Interviewer: The target is the probable tautomerase YusQ from Bacillus: MPFVQIHLRSGRSEVWLQKLSRTIHQSMIEEINVPEDDYFQVIRQYEKSEFFYDPFYLQVERTDELIYIHFTLKQSRTTEQKKALYRSIASRIHSELGVRKEDVFIMLAGNQDEDWSFGNGRAQMIE

The starting binder is a nanobody: EVQLVESGGGLVQPGGSLRLSCAASGFTFEYHFMYWVRQAPGKGLEWVSEISSGGFWKKYPDSVKGRFTISRDNAKNTLYLQMNSLRPEDTAVYYCAKFAFYRGGGERLYRGQGTLVTVSS

This is the structural model for those sequences.
Amino acid sequence: MPFVQIHLRSGRSEVWLQKLSRTIHQSMIEEINVPEDDYFQVIRQYEKSEFFYDPFYLQVERTDELIYIHFTLKQSRTTEQKKALYRSIASRIHSELGVRKEDVFIMLAGNQDEDWSFGNGRAQMIE
Amino acid sequence: EVQLVESGGGLVQPGGSLRLSCAASGFTFEYHFMYWVRQAPGKGLEWVSEISSGGFWKKYPDSVKGRFTISRDNAKNTLYLQMNSLRPEDTAVYYCAKFAFYRGGGERLYRGQGTLVTVSS
Repeated sequence: MPFVQIHLRSGRSEVWLQKLSRTIHQSMIEEINVPEDDYFQVIRQYEKSEFFYDPFYLQVERTDELIYIHFTLKQSRTTEQKKALYRSIASRIHSELGVRKEDVFIMLAGNQDEDWSFGNGRAQMIE
Repeated sequence: EVQLVESGGGLVQPGGSLRLSCAASGFTFEYHFMYWVRQAPGKGLEWVSEISSGGFWKKYPDSVKGRFTISRDNAKNTLYLQMNSLRPEDTAVYYCAKFAFYRGGGERLYRGQGTLVTVSS
């Protein structure tokens, strides 16, 4: 049950942003077994003065087309599933949306079942 | 080279059905959203349906919702449109399409040559 936070520079069309969201979710379905309706994301767009990155850290050349993708998800996936997720997201975003793979930046933060409330003040995953 | 080749068009009576196919090659079909668009005589392009890369999300305008069904077979690189309860206003050239997105912005709809559907008594 993931929550996805997507951060990028302003300037993309609504169609492009909708496809970005769906493309990331498709990788999650296929590589980490997320149900298709377990779909919780936000997209935040930034002006140049609000969006910072190092253009070459770890010998990866980055541009203003950089996309930060921050996952919060249950810590039950293997390293190999995570690596497959990274490859899938970068490949699909590149192919469908025309973004360089070097501009796809992914961070995973793991949590537990008790760390989720899907509404009503309840902890549905441990009830 | 990207290729989209539509087939299955023809002459059909009102109330009839047709199934359109689109053979895709030259790109990783399973990674892409796919579209059907149509152009009636003397009119502009009209969006008819959208399907996500995995086939889970489908969209239709009100004009065809409930009558048309988009589907895909990623193993065969093929897109389909099942058209039921056809009406004279559905007469058009139907195109299989995908978006092309350019670095730095910009987007274009890439389409095949189309297949003619004529709905007439």

Where do they meet?

Designer: Mostly on the target's helices, one stretch including W16, K19, R22 and Q26, another running from S91 to L97. Target loops add E36, E65 and R100, and all three nanobody CDR loops take part. Numbering is sequential along each chain, with no antibody scheme. All structures and binding effects here are computed estimates that experiments would have to confirm.

Interviewer: Is the nanobody swap Y31V a gain or a loss for binding?

Designer: A predicted loss. Y31, in CDR1, lies against target S91, R92 and S95. The mutant has no reliable pose, but valine is probably too short to cover that patch as the ring does.

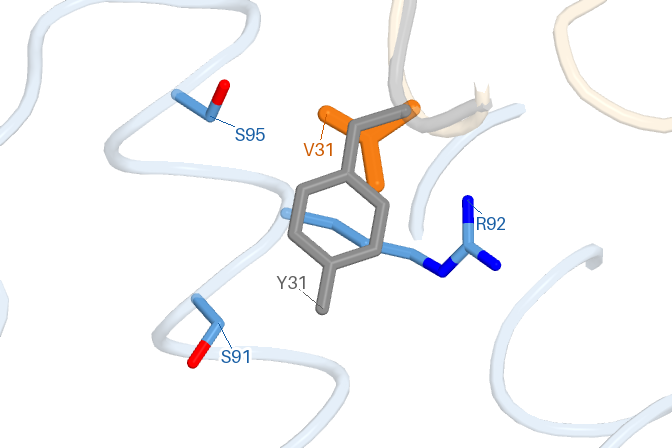
Y31V overlaid on the earlier pose near target S91, R92 and S95, with the old side chain gray, the new one orange and target residues blue. Here and below, any dashes link polar atoms that lie close in one sampled model; a bond that most other predictions lack is treated as absent in the text.

Interviewer: Does F99H leave binding intact?

Designer: Yes, and it is predicted to improve it. F99, in CDR3, rests against target V15 and K19, whereas histidine hydrogen-bonds to K19. A ring that can accept a hydrogen bond may suit the lysine better than a purely nonpolar one. F99H enters the working design, the best so far, on which each new mutant is built and against which it is judged.

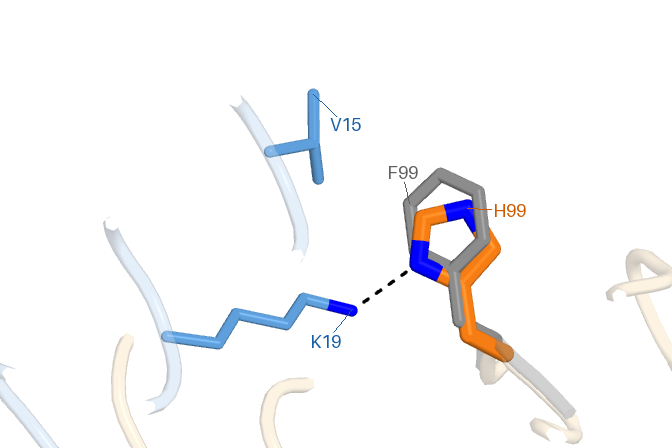
F99H beside target V15 and K19.

Interviewer: Would W57Y bind more weakly than the working design, or more strongly?

Designer: Far more weakly, by prediction. W57, in CDR2, sits against target R22 and H25. The mutant cannot be placed with confidence. Tyrosine is still aromatic, so the broader face of tryptophan may be what matters.

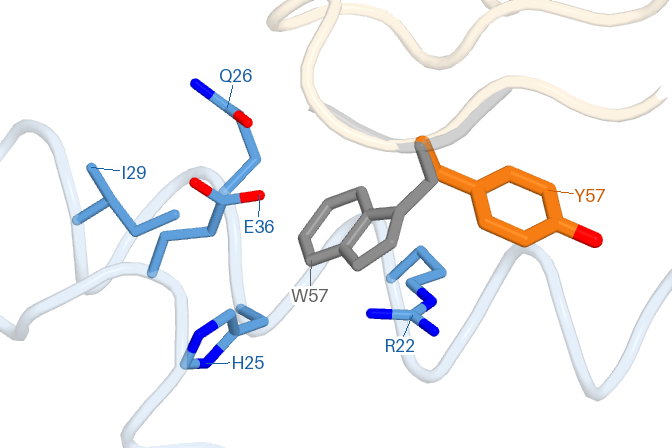
W57Y overlaid on the earlier pose near target R22 and H25.

Interviewer: Up, down or flat: how does Y31S affect binding?

Designer: Sharply down in the predictions, with no dependable pose. Serine keeps a hydroxyl but lacks the ring that covers target S91, R92 and S95. Together with valine, it suggests that this patch needs a large side chain.

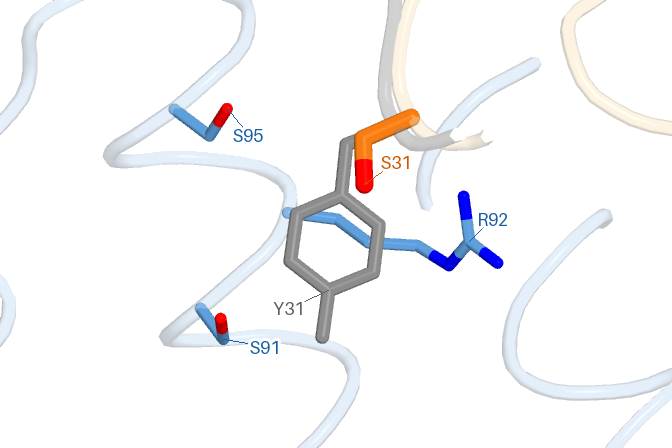
Y31S beside target S91, R92 and S95.

Interviewer: Is F56G/R103P a gain or a loss?

Designer: A computed loss. F56, in CDR2, touches target Q26, I29 and E36, while R103, in CDR3, lies against target R100 despite their like charges. Glycine removes a side chain and proline constrains the backbone. Either could hurt, and the new contacts are uncertain.

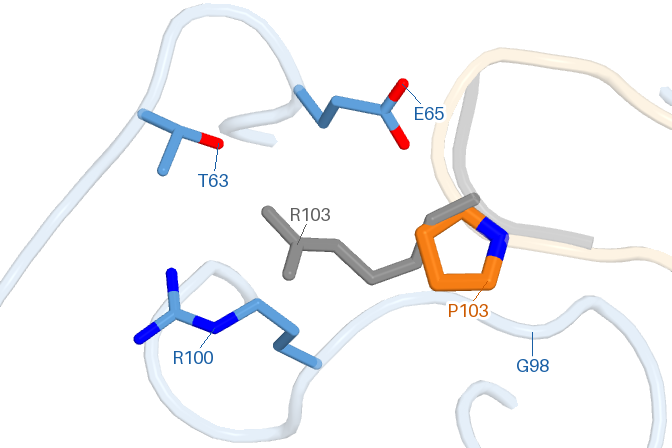
R103P near target T63, E65, G98 and R100.

Interviewer: Does F33R/R103S leave binding intact?

Designer: No, it is predicted to impair it badly. F33, in CDR1, nestles against target K19, R22 and E96, with a backbone hydrogen bond to E96. Arginine would bring positive charge beside two basic residues, and serine at 103 could lose the contact with target R100. No clear pose emerges, and the two effects cannot be separated.

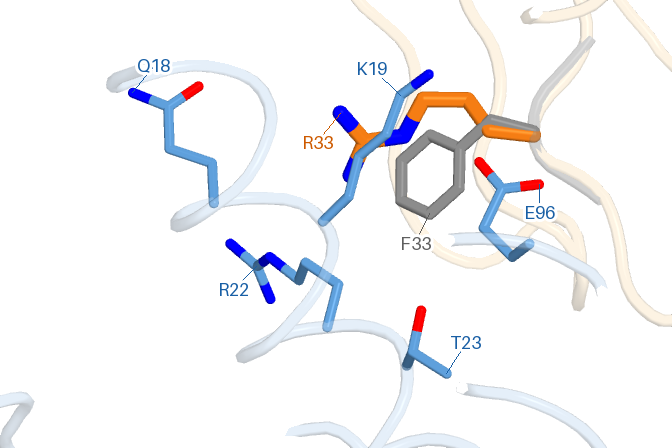
F33R overlaid on the earlier pose near target K19, R22 and E96.

Interviewer: Would F56R/F101I be weaker or stronger?

Designer: Much weaker binding is expected. F101, in CDR3, meets target W16, K19 and L97, a largely nonpolar surface that isoleucine may fill less well. Arginine also replaces the F56 ring beside target I29 with a charged chain. With two swaps and no trustworthy pose, neither takes the blame alone.

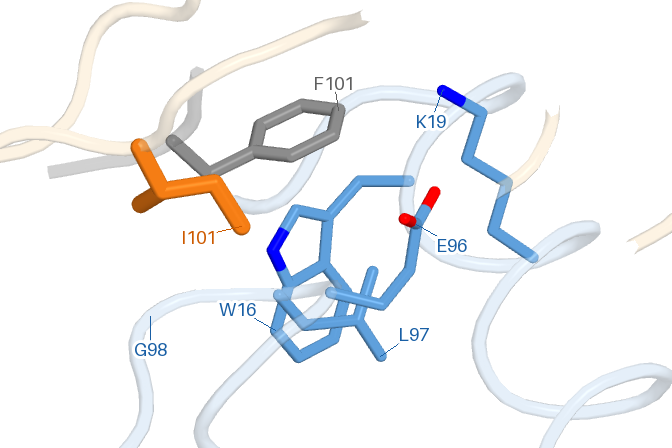
F101I overlaid on the earlier pose near target W16, K19 and L97.

Interviewer: Up, down or flat for W57I?

Designer: Far down, as computed. The mutant's placement is unresolved, but a hydrophobic side chain alone seems insufficient against target R22 and H25. Arginine often stacks on broad aromatic faces, which could explain why tryptophan outranks both isoleucine and tyrosine.

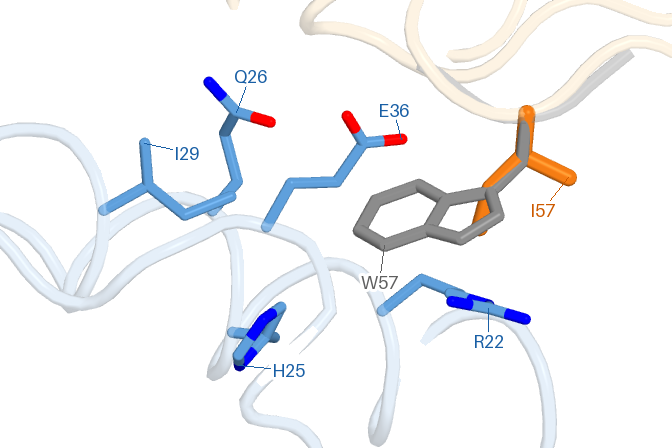
W57I overlaid on the earlier pose near target R22 and H25.

Interviewer: Is Y31F/F101W a gain or a loss?

Designer: A large predicted loss, without a settled pose. Position 31 loses its hydroxyl beside target S91, R92 and S95, and position 101 gains bulk that might crowd target W16 and L97. Either could be responsible, but keeping both aromatic is not enough.

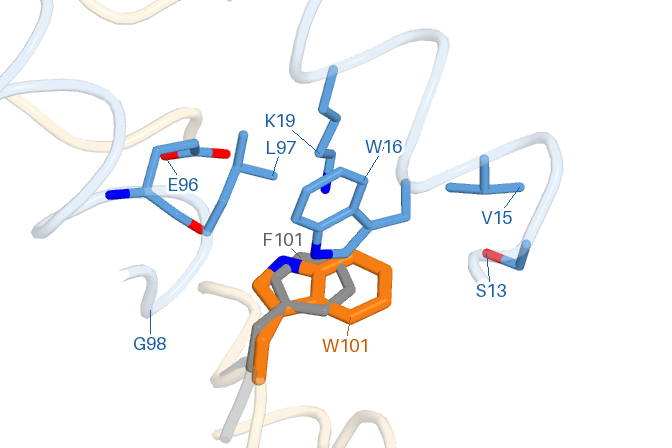
F101W near target W16, K19 and L97.

Interviewer: Does R103V leave binding intact?

Designer: No, modelled binding falls steeply. Valine removes the like-charge pairing with target R100, but also the long side chain that lies against it. That contact may outweigh any repulsion, though there is no reliable mutant structure to show it.

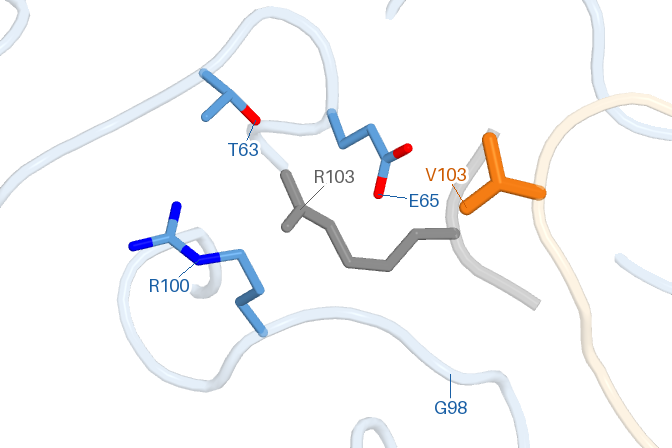
R103V overlaid on the earlier pose near target E65 and R100.

Interviewer: Would E30S/S53Q be weaker or stronger?

Designer: Stronger, the predictions say. Position 30, in CDR1, keeps its backbone hydrogen bond to target R92. In CDR2, S53 only grazes target Q26 and R92, whereas glutamine hydrogen-bonds to T23 and rests against Q26, which binder F56 stops touching. Glutamine's longer polar reach is a plausible explanation, although its effect is not isolated. Both swaps join the working design.

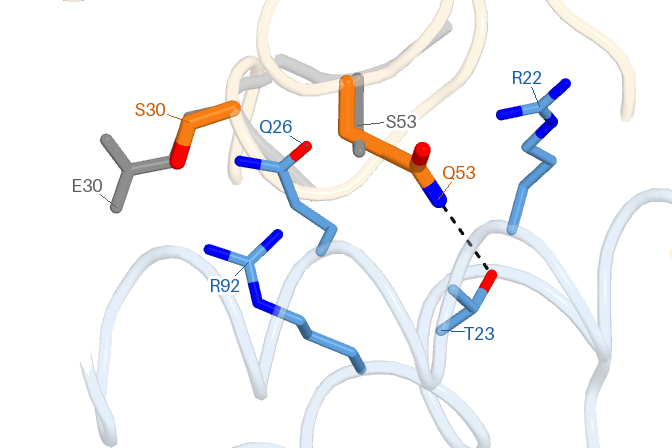
E30S/S53Q near target R22, T23, Q26 and R92.

Interviewer: Up, down or flat for Y31E?

Designer: Predicted binding goes far down. Glutamate hydrogen-bonds to target S95, and binder Y35 gains packing against target K19, but the ring's coverage of target S91, R92 and S95 is gone. A polar link apparently cannot replace that broad contact.

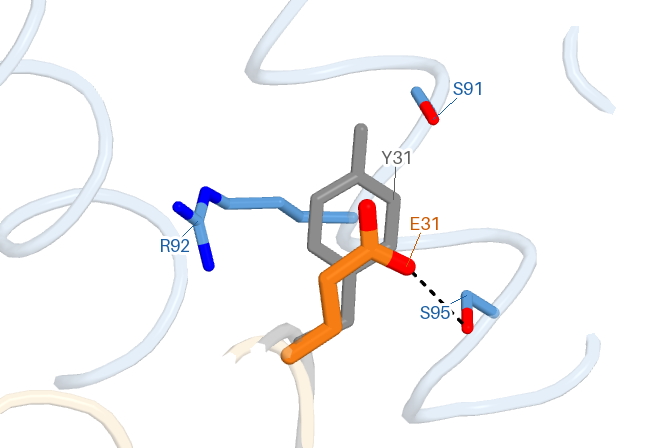
Y31E beside target S91, R92 and S95.

Interviewer: Is H32Y/F56N a gain or a loss?

Designer: A heavy computed loss. H32, in CDR1, hydrogen-bonds to target S95 and E96, an arrangement the longer tyrosine may not reproduce. Asparagine offers less surface than F56 to target I29 and E36. The pose is uncertain, as is each swap's share.

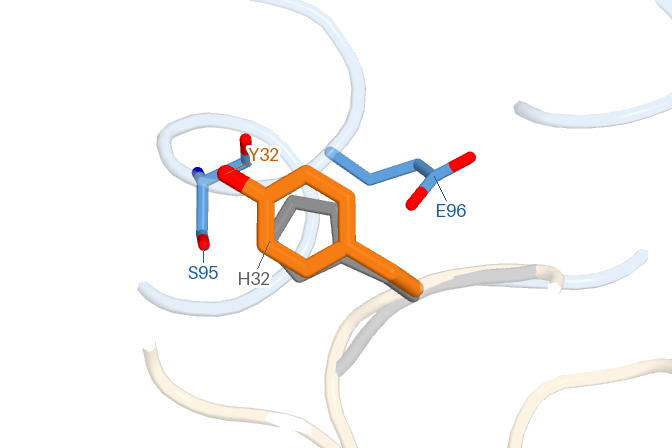
H32Y overlaid on the earlier pose near target S95 and E96.

Interviewer: Does Q53A/R103G leave binding intact?

Designer: No, it is expected to suffer greatly. Alanine cannot make the Q53 hydrogen bond to target T23, and glycine leaves no side chain to lie against target R100. Both losses could contribute, although the mutant has no convincing placement.

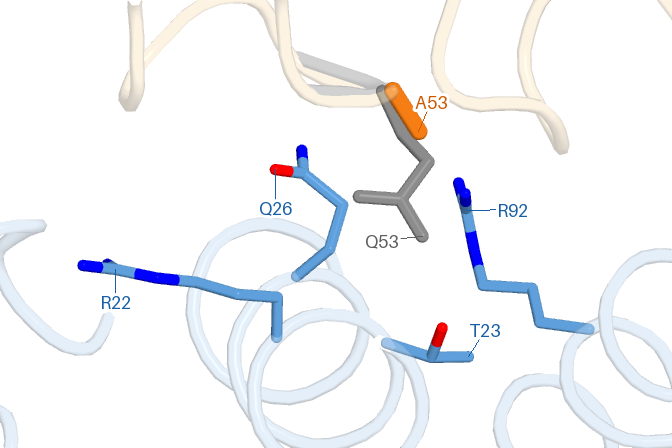
Q53A overlaid on the earlier pose near target T23 and Q26.

Interviewer: Would Y35N/A100Q be weaker or stronger?

Designer: Stronger, as modelled. In CDR1, Y35 hydrogen-bonds to target K19, while asparagine makes no lasting target contact. In CDR3, A100 has no steady contact, while glutamine hydrogen-bonds to the backbone of target S95.

The neighbours change too. Target K19 loses its hydrogen bond with binder H99 and gains a salt bridge with binder E50, and binder G104 loses its backbone bond to target E65. A charged partner for the lysine and a new link to the other helix may outweigh those losses. Both swaps are carried forward, with neither credited alone.

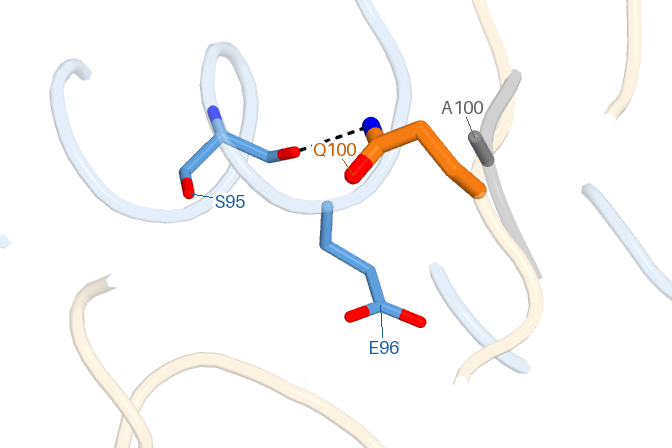
A100Q beside target S95 and E96.

Interviewer: Up, down or flat for G54Y/R103Y?

Designer: Steeply down, by prediction. In CDR2, position 54 trades a backbone hydrogen bond to target Q26 for packing against target Q26 and E30. R103 by now forms a salt bridge with target E65. Tyrosine there touches target E65 and R100 and makes a backbone-to-backbone hydrogen bond with G98, but has no charge. The lost polar links may matter more than the added contacts.

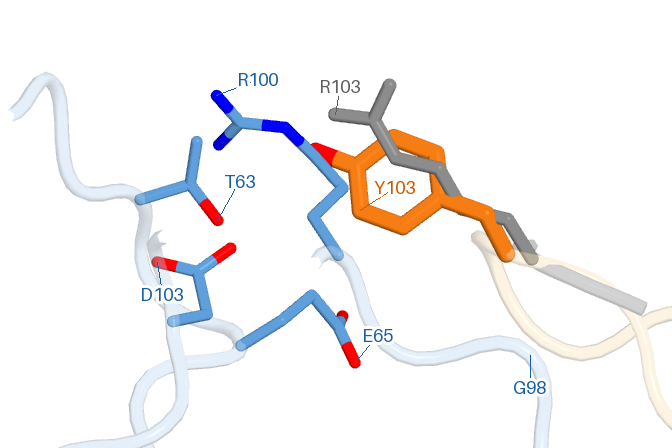
R103Y near target E65, G98 and R100.

Interviewer: Is Y31K/Q53K a gain or a loss?

Designer: A large predicted loss. One lysine replaces the Y31 ring with positive charge near target R92, and the other replaces the glutamine that fits target T23 and Q26. No firm pose shows which costs more.

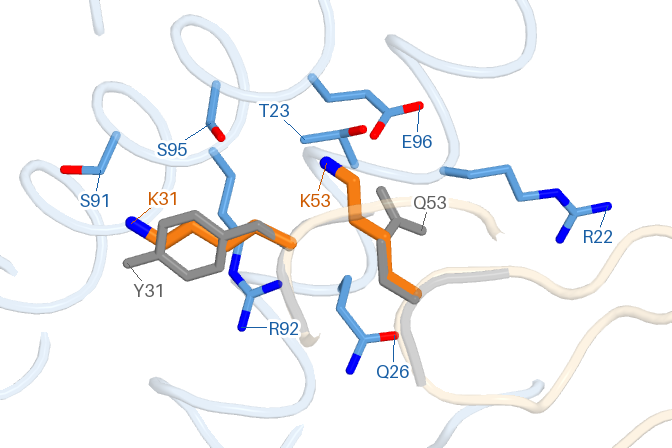
Y31K/Q53K overlaid on the earlier pose near target T23, Q26, R92 and S95.

Interviewer: Which design ranks best overall?

Designer: The one carrying E30S/Y35N/S53Q/F99H/A100Q. Its predicted binding is far better than the start's, and its interface is modelled with moderate confidence. Its sequence is: EVQLVESGGGLVQPGGSLRLSCAASGFTFSYHFMNWVRQAPGKGLEWVSEISQGGFWKKYPDSVKGRFTISRDNAKNTLYLQMNSLRPEDTAVYYCAKHQFYRGGGERLYRGQGTLVTVSS

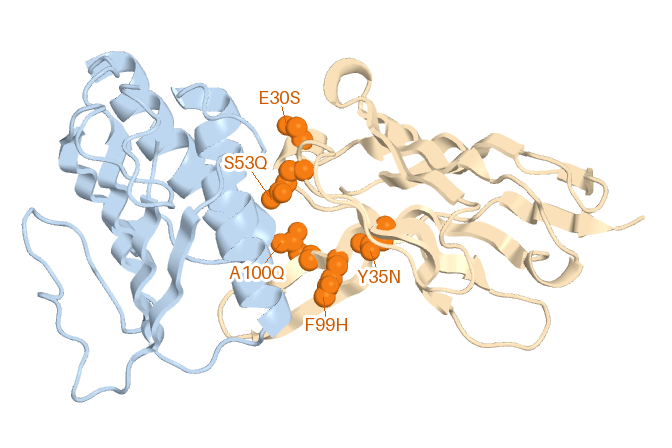
The final complex, with the target pale blue, the binder pale orange and side chains that differ from the start as orange spheres.

Interviewer: What does this target want from a binder?

Designer: The predictions favor large aromatic side chains against the helices, most clearly binder Y31 at target S91, R92 and S95, and binder W57 at target R22. They also favor binder R103 reaching target E65 and R100. The binder's H32, F33, F56 and F101 contribute contacts too, though they change only in paired swaps.

Around these, the favored pattern is polar: binder Q53 to target T23, binder Q100 to the target S95 backbone, and binder E50 to target K19, with histidine preferred over phenylalanine at binder position 99. The predictions argue against shrinking the rings at 31 and 57, assuming aromatics are interchangeable, or removing the arginine at 103 merely because a like charge sits nearby.